# Reading an antibody interface on profilin-2

A tryptophan near the N-terminus is the landmark of this site on profilin-2, an actin-binding protein from flowering plants. The site also takes in the tip of the chain and the helices at both ends of the sequence.

Target sequence: MSWQAYVDDHLMCDLEGNPGHHLAAAAILGQDGSVWAQSTAFPQFKPDEINGILTDFNEPGHLAPTGLHLGGAKYMVIQGEPGAVIRGKKGSGGITIKKTGQALVFGIYEEPVTPGQCNMVVERLGDYLLEQGL

Starting antibody Fv: VH: QVQLVQSGAEVKKPGSSVKVSCKASGYTFSSGVFSWVRQAPGQGLEYLGIIFIYEDKTNYNEKFKGRVTITADKSTSTAYMELSSLRSEDTAVYYCAREDKASGRSPGLGGVWGQGTMVTVSS VL: DVVMTQSPLSLPVTLGQPASISCRSSQSLVDPPGNTLLYWFQQRPGQSPRRLIYEASNRDSGVPDRFSGSGSGTDFTLKISRVEAEDVGVYYCMQAFTTSLTFGQGTKLEIK

Co-folded model of the target and the binder:
Amino acid sequence: MSWQAYVDDHLMCDLEGNPGHHLAAAAILGQDGSVWAQSTAFPQFKPDEINGILTDFNEPGHLAPTGLHLGGAKYMVIQGEPGAVIRGKKGSGGITIKKTGQALVFGIYEEPVTPGQCNMVVERLGDYLLEQGL
Amino acid sequence: QVQLVQSGAEVKKPGSSVKVSCKASGYTFSSGVFSWVRQAPGQGLEYLGIIFIYEDKTNYNEKFKGRVTITADKSTSTAYMELSSLRSEDTAVYYCAREDKASGRSPGLGGVWGQGTMVTVSS
Amino acid sequence: DVVMTQSPLSLPVTLGQPASISCRSSQSLVDPPGNTLLYWFQQRPGQSPRRLIYEASNRDSGVPDRFSGSGSGTDFTLKISRVEAEDVGVYYCMQAFTTSLTFGQGTKLEIK
């Protein structure tokens, strides 16, 4: 299965509990910042933004003082899972980032999608990839 | 280790339907990605469709769209393939297969296969 | 749909000699990160298919090192350096670049 199919069929699917709605954007990146796959609306990002995210995975709390920046947007960092999941909030929307062995899985949501729905979709794909040794 | 055990052989009349089961064990079923493939006697392999279990998302080979339905029951760890409006040309061994880990940058489709289910369609 | 074309369709080989099977796709199977989504399967008589090679060139666990895969883009090759009696069966290439998976026609390997 191609990486684009995981974005289109796993991440951008209709959400359980909120039919007819999906994430605003999604992507799977290599940990070097390379794009393995992305949805049409996924923002253009800078290398420094990815480096900041990777640094926070290695040193939890790194982004909290300055915020999580992606594609020119700034998210307030909220409770994540150190070394595994970073979560951010921006207005009525937010972001979830799951680190696997080889990849970073991104989900960006807006109302009426909830933080919990975004976390579930992103983290379950990430857990599947980890099970597969990725 | 994942094992896939399929339901037994079936003999069907033209115009009827068949539903083949594929019970998974050894790994988490609810996150699995399963495909269905068939092989007519003396012929090659032919893809029918795929299901992403957690999302309940399916994709079907266009040749079978409208006749094939792939479903899953998470409580029994069982995937199903139903083929309707059967014809003699549908006589084949039907296989389920699951993505299984591989050392690479993508999940490995078809890493684990069921034993196959013979479906015979005859008048 | 991506069309997969194998040759030869029948391959009689003398024990201990090399064998080579070709597979061609109607489009590139290389995704953006650079993975080549081409797979080889072996089906021994009366058995389910078994994955041999993933991502064009990587042997699956437990596959003897006499099997090797090569190629990129649209042209792929499965080689057996020295054919053994247990290698009898049908070999299939498969693409997983799209969710509509497609197989080659199969190559039947037989001992002369």
């Amino acid at each position: 299965m191609s990486w684009q199919a995981y974005v289109d069929d796993h991440l951008m699917c209709d959400l359980e509990g909120n039919p007819g709605h999906h994430l605003a954007a999604a992507a799977i990146l290599g940990q070097d910042g390379s794009v393995w796959a992305q949805s049409t609306a996924f923002p253009q990002f800078k290398p420094d933004e990815i480096n900041g995210i990777l640094t926070d995975f290695n040193e939890p709390g790194h982004l909290a003082p300055t915020g999580l920046h992606l594609g020119g947007a700034k998210y307030m960092v909220i409770q994540g899972e150190p070394g595994a999941v970073i979560r951010g909030k921006k207005g009525s929307g937010g972001i979830t980032i799951k680190k696997t062995g080889q990849a970073l899985v991104f989900g960006i949501y807006e109302e009426p999608v909830t933080p919990g729905q975004c976390n579930m979709v992103v983290e379950r794909l990430g857990d599947y990839l980890l099970e597969q040794g990725l | 280790q994942v094992q896939l055990v399929q339901s037994g052989a079936e003999v069907k009349k033209p115009g009827s339907s068949v539903k083949v089961s594929c019970k998974a064990s050894g790994y988490t079923f609810s996150s699995g990605v399963f495909s269905w493939v068939r092989q007519a006697p003396g012929q090659g392999l032919e893809y029918l469709g795929i299901i992403f279990i957690y999302e309940d998302k399916t994709n079907y080979n266009e040749k079978f769209k409208g006749r094939v339905t792939i479903t899953a029951d998470k409580s029994t760890s069982t995937a199903y393939m139903e083929l309707s409006s059967l014809r003699s040309e549908d006589t084949a061994v039907y296989y389920c297969a699951r993505e299984d880990k591989a050392s690479g940058r993508s999940p490995g489709l078809g890493g684990v296969w069921g034993q196959g289910t013979m479906v015979t369609v005859s008048s | 749909d991506v069309v997969m074309t194998q040759s030869p369709l029948s391959l009689p080989v003398t024990l201990g000699q090399p064998a080579s099977i070709s597979c061609r796709s109607s489009q590139s199977l290389v995704d953006p990160p650079g993975n080549t989504l081409l797979y080889w399967f072996q089906q021994r008589p009366g058995q389910s298919p078994r994955r041999l090679i993933y991502e064009a060139s990587n042997r699956d666990s437990g596959v003897p090192d006499r099997f090797s895969g090569s190629g990129s883009g649209t042209d792929f090759t499965l080689k057996i350096s020295r054919v053994e009696a247990e290698d009898v069966g049908v070999y299939y290439c498969m693409q997983a670049f799209t969710t509509s998976l497609t197989f080659g026609q199969g190559t039947k390997l037989e001992i002369k």

Every structure and binding effect here is computed, and none is measured. Antibody residues carry H: for the heavy chain or L: for the light chain, while target residues have no prefix. Numbering runs sequentially along each chain.

## H:F52K

Is there any binding benefit from H:F52K?

Prediction: None. It is a liability.

In CDR-H2, H:Phe52 rests against Met1, Tyr6, Asp9 and His10. Lysine could in principle pair with Asp9, but it gives up a broad ring that probably suits this patch. The mutant has no reliable pose to show what the lysine does.

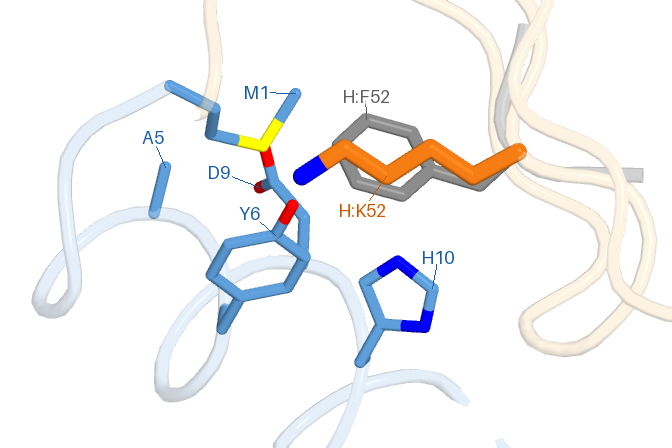
H:F52K is overlaid on the earlier pose near Met1, Tyr6, Asp9 and His10, with the old side chain gray, the new one orange and target residues blue. Each close-up shows one of several predicted models, with close polar atoms joined by dashes; some don't hold up in repeat predictions, and the text doesn't count them.

## H:Y54E

A quick check on H:Y54E: gain, loss or wash?

Prediction: A large loss.

H:Tyr54, also in CDR-H2, lies against Arg124 and hydrogen-bonds to it. Glutamate offers a complementary charge, yet no dependable complex emerges. Charge apparently cannot replace the reach and flat surface of tyrosine.

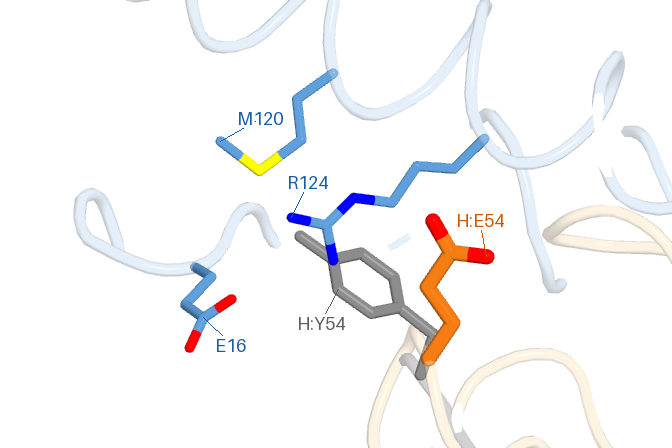
H:Y54E is overlaid on the earlier pose beside Glu16, Met120 and Arg124.

## H:F52Y/H:R105F

Does H:F52Y/H:R105F bind more tightly than the best design so far, still the starting antibody?

Prediction: No, less tightly.

One mutation adds a hydroxyl to the ring beside Met1 and His10. The other replaces H:Arg105 in CDR-H3, which has a backbone hydrogen bond with Trp3. The new contacts are uncertain, and either change could be responsible.

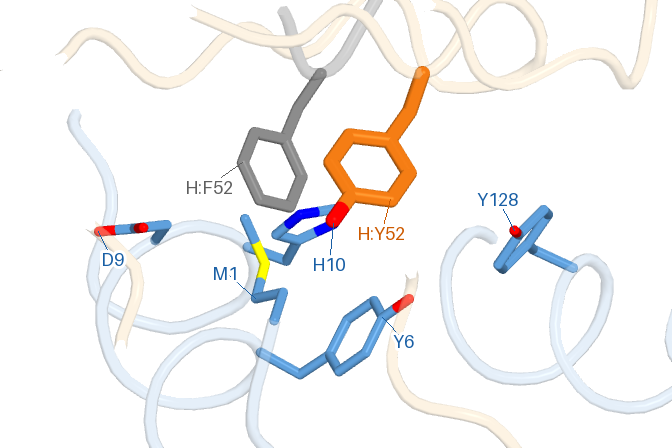
H:F52Y is shown with Met1, Tyr6, Asp9, His10 and Tyr128.

## L:L37K

Does binding benefit from L:L37K?

Prediction: No, it suffers.

L:Leu37 in CDR-L1 touches Ser2. The lysine cannot be placed with confidence, but trading a hydrocarbon side chain for a charged one plausibly makes it costlier to exclude water beside the target's N-terminus.

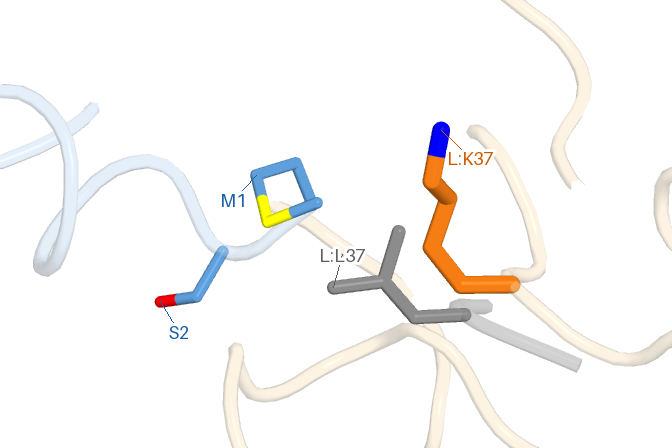
L:L37K is shown with Met1 and Ser2.

## H:S31Y/H:D100T

Is H:S31Y/H:D100T a gain, a loss or a wash?

Prediction: A large loss.

H:Ser31 in CDR-H1 sits against Tyr128, while H:Asp100 in CDR-H3 only grazes Gln132. Tyrosine might crowd the target helix, or losing aspartate might unsettle CDR-H3. With two changes and no trustworthy pose, the cause stays open.

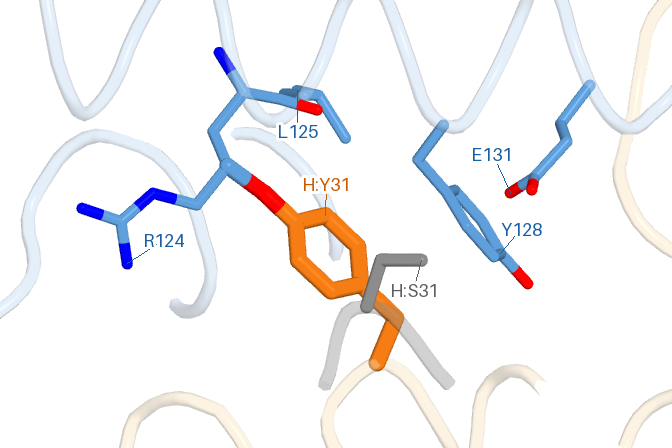
H:S31Y is shown with Arg124, Leu125, Tyr128 and Glu131.

## H:Y54E/H:R105K

Does H:Y54E/H:R105K hold the target more tightly than the best design so far?

Prediction: No, far less tightly.

The tyrosine facing Arg124 is removed again, while lysine keeps the positive charge near Trp3. The binding geometry is unresolved. H:Y54E alone already gives a large predicted loss, so this mutant says little about H:R105K.

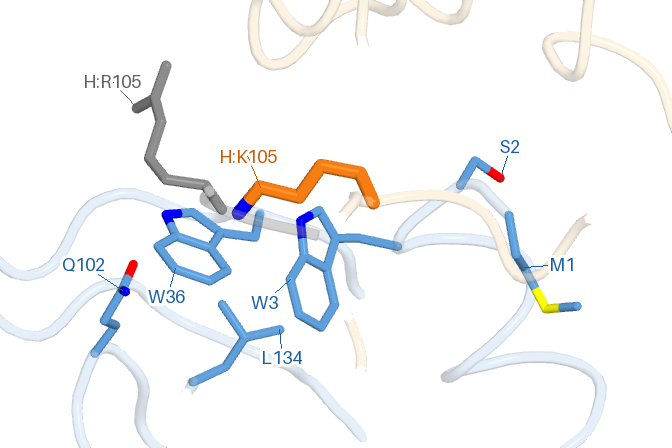
H:R105K is overlaid on the earlier pose near Trp3, Trp36, Gln102 and Leu134.

## H:S31W

Is there any binding benefit from H:S31W?

Prediction: None. It is a drawback.

Here the serine against Tyr128 changes alone. Tryptophan offers much more surface, but may be too bulky this close to the helix. No reliable pose is available to confirm that reading.

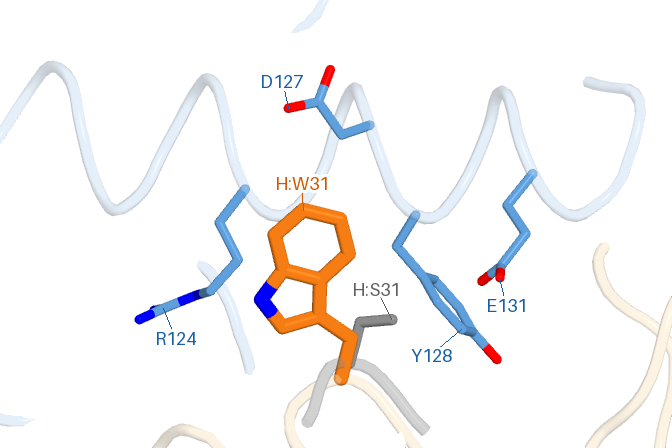
H:S31W is shown with Arg124, Asp127, Tyr128 and Glu131.

## H:F52P/L:L37I

Gain, loss or wash for H:F52P/L:L37I?

Prediction: A loss.

Proline removes the ring that meets Met1, Tyr6, Asp9 and His10, and it constrains the backbone. Isoleucine moves the branch point of the side chain beside Ser2. Lost aromatic packing would fit the H:F52K result, but the pose is uncertain and neither mutation is tested alone.

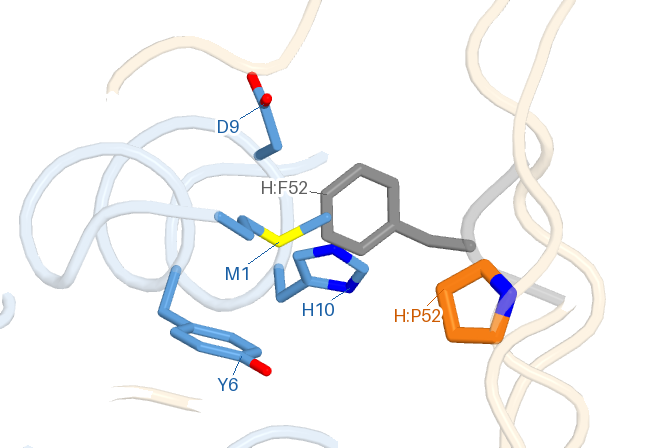
H:F52P is shown with Met1, Tyr6, Asp9 and His10.

## L:L37F

Does the L:L37F mutant bind more tightly than the best design so far?

Prediction: Yes, far more tightly. The mutation is carried forward.

Where leucine meets only Ser2, L:Phe37 contacts both Met1 and Ser2. The larger nonpolar ring probably covers the N-terminus better, and methionine is a good partner for aromatic side chains.

The heavy chain adjusts too. H:Tyr54 gains contact with Asp127, and H:Glu55 with Arg124 and Leu125. H:Ser31 leaves Tyr128, and the salt bridges from H:Lys57 to Asp9 and from H:Arg98 to Glu131 disappear, suggesting that they are dispensable.

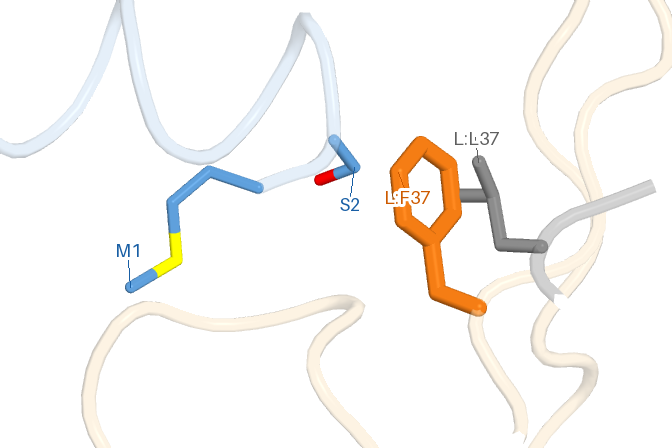
L:L37F is shown with Met1 and Ser2.

## H:S31I/H:I50N

Does adding H:S31I/H:I50N benefit binding?

Prediction: No, the pair is a liability.

H:Ser31 now touches Glu131, and isoleucine keeps that contact while adding Tyr128. In CDR-H2, H:Ile50 brushes Met1, whereas asparagine finds no steady partner.

Elsewhere, H:Glu55 forms a salt bridge with Arg124 and H:Ala102 engages Gln132 and Leu134. However, H:Tyr54 loses Asp127, H:Glu55 loses Leu125 and L:Pro32 loses Trp36. The lost packing may outweigh the gains, though neither mutation can be singled out.

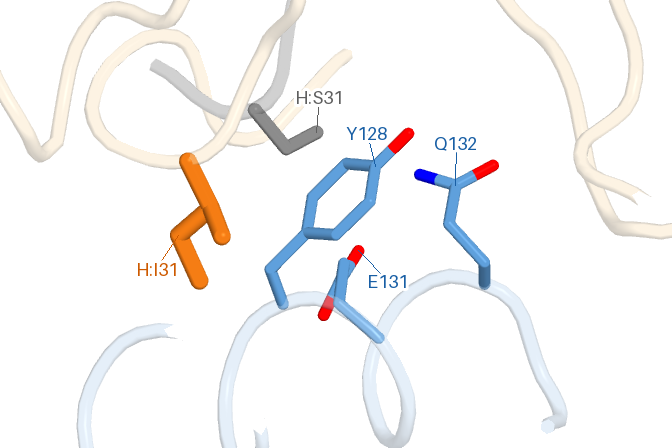
H:S31I is shown with Tyr128, Glu131 and Gln132.

## H:E99S/H:G104Y

A quick check on H:E99S/H:G104Y: gain, loss or wash?

Prediction: A large loss.

Both positions lie in CDR-H3. In the best design so far, H:Glu99 only skims Met1 and Tyr128, and H:Gly104 makes a backbone hydrogen bond with Gln102. Glycine allows backbone shapes that tyrosine resists, so the loop may distort. Without a dependable pose, the missing glutamate remains just as possible a cause.

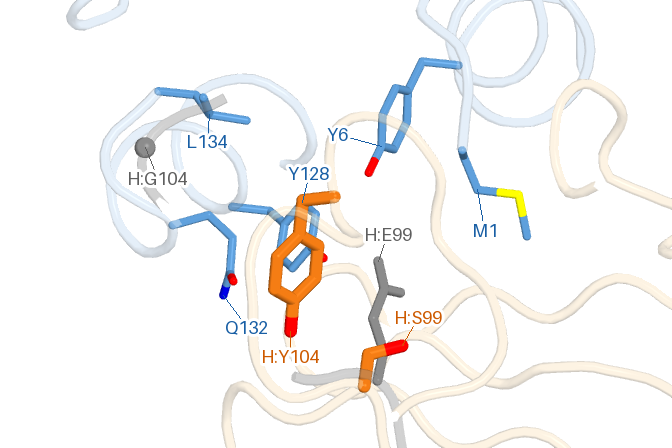
H:E99S/H:G104Y is overlaid on the earlier pose near Met1, Tyr6, Tyr128, Gln132 and Leu134.

## H:E55F

Does H:E55F give tighter binding than the best design so far?

Prediction: No, weaker binding.

H:Glu55 in CDR-H2 contacts His10, Arg124 and Leu125, with a hydrogen bond to His10 and a backbone hydrogen bond with Arg124. Phenylalanine keeps the packing and adds Tyr128, but both bonds vanish. H:Val33 also loses Tyr128, H:Tyr54 loses Asp127 and L:Thr99 loses Asp9. Polar bonding seems to matter more here than extra nonpolar surface.

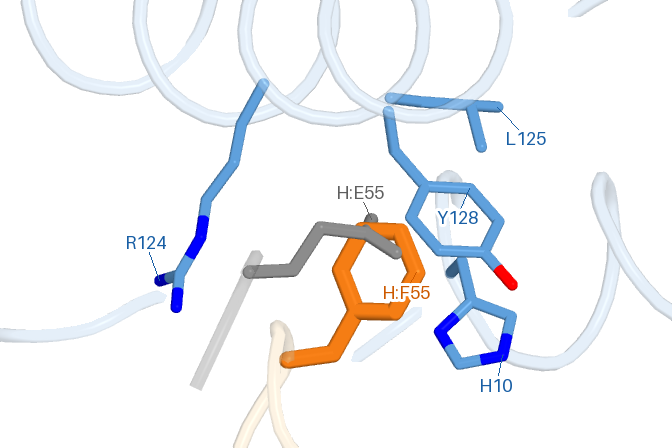
H:E55F is shown with His10, Arg124, Leu125 and Tyr128.

## H:E55R/H:R105S

Is there any binding benefit from H:E55R/H:R105S?

Prediction: Yes, a benefit is expected. Both mutations are carried forward.

H:Arg55 hydrogen-bonds to the backbone of His10 and stays against Arg124, giving up glutamate's packing with His10 and Leu125. H:Tyr54 takes over those contacts and gains a hydrogen bond to His10, while leaving Asp127. H:Arg105 had only glancing contact with Trp3 and Leu134, and serine makes no lasting contact.

Despite the charge reversal, position 55 keeps a polar link to His10, which may explain why arginine is accepted. The credit still belongs to the pair, since neither mutation is tested alone.

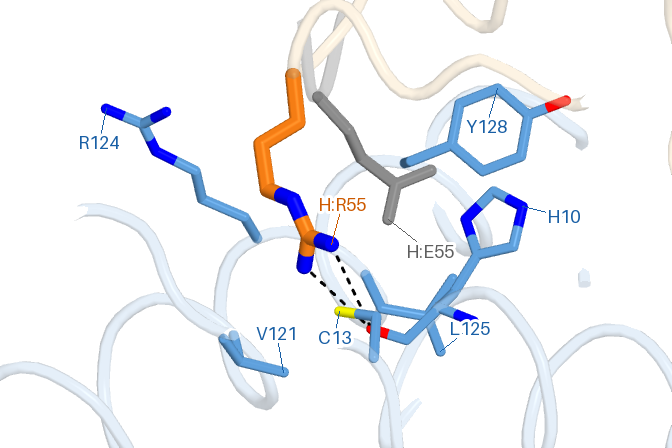
H:E55R is shown with His10, Cys13, Val121, Arg124, Leu125 and Tyr128.

## L:F37L

Is restoring leucine with L:F37L a gain, a loss or a wash?

Prediction: A large loss, so phenylalanine stays.

Leucine retains Ser2 but lets go of Met1, and the antibody shifts on the target. H:Ile50 picks up Met1, H:Phe52 trades His10 for Asp9, and H:Arg55 settles against His10. Meanwhile, H:Val33 leaves Tyr128 and H:Tyr54 loses its hydrogen bond to His10. The light-chain ring thus appears to help position the heavy chain as well.

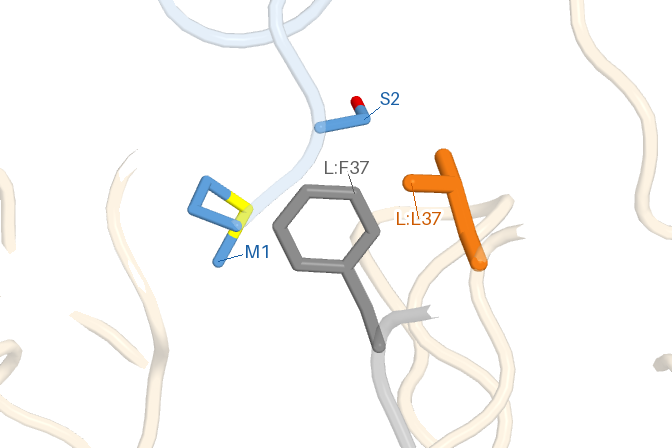
L:F37L is shown with Met1 and Ser2.

## The design with L:L37F/H:E55R/H:R105S

The best design overall carries these three mutations. It has a confidently modelled interface and is predicted to bind far better than the starting antibody.

Final sequences: VH: QVQLVQSGAEVKKPGSSVKVSCKASGYTFSSGVFSWVRQAPGQGLEYLGIIFIYRDKTNYNEKFKGRVTITADKSTSTAYMELSSLRSEDTAVYYCAREDKASGSSPGLGGVWGQGTMVTVSS VL: DVVMTQSPLSLPVTLGQPASISCRSSQSLVDPPGNTFLYWFQQRPGQSPRRLIYEASNRDSGVPDRFSGSGSGTDFTLKISRVEAEDVGVYYCMQAFTTSLTFGQGTKLEIK

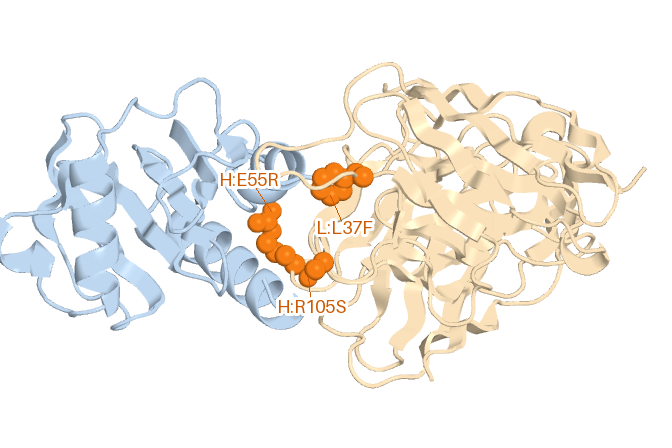
The whole final complex shows the target in pale blue and the antibody in pale orange, with the side chains changed by L:L37F/H:E55R/H:R105S as orange spheres.

## What profilin-2 wants from a binder

The predictions most clearly favor phenylalanine at L:37, covering Met1 and Ser2. Around it, L:Phe97 engages Ser2, L:Thr99 meets Met1 and Asp9, L:Asp31 bonds to the backbone of Trp3, and L:Pro33 lies against Trp3 and Trp36.

On the heavy chain, they favor aromatic rings spanning the two helices: H:Phe52 against Met1, His10 and Tyr128, and H:Tyr54 against His10, Arg124, Leu125 and Tyr128. At H:55 they favor a side chain able to hydrogen-bond with His10, with arginine faring best when paired with serine at H:105.

They argue against lysine or leucine at L:37, lysine at H:52, glutamate at H:54 and phenylalanine at H:55. Larger residues at H:31 also look unfavorable, though only tryptophan is tested alone, and changing H:Glu99 and H:Gly104 together is costly. Above all, the predictions favor keeping a well-placed ring over exchanging it for a charge that merely looks complementary.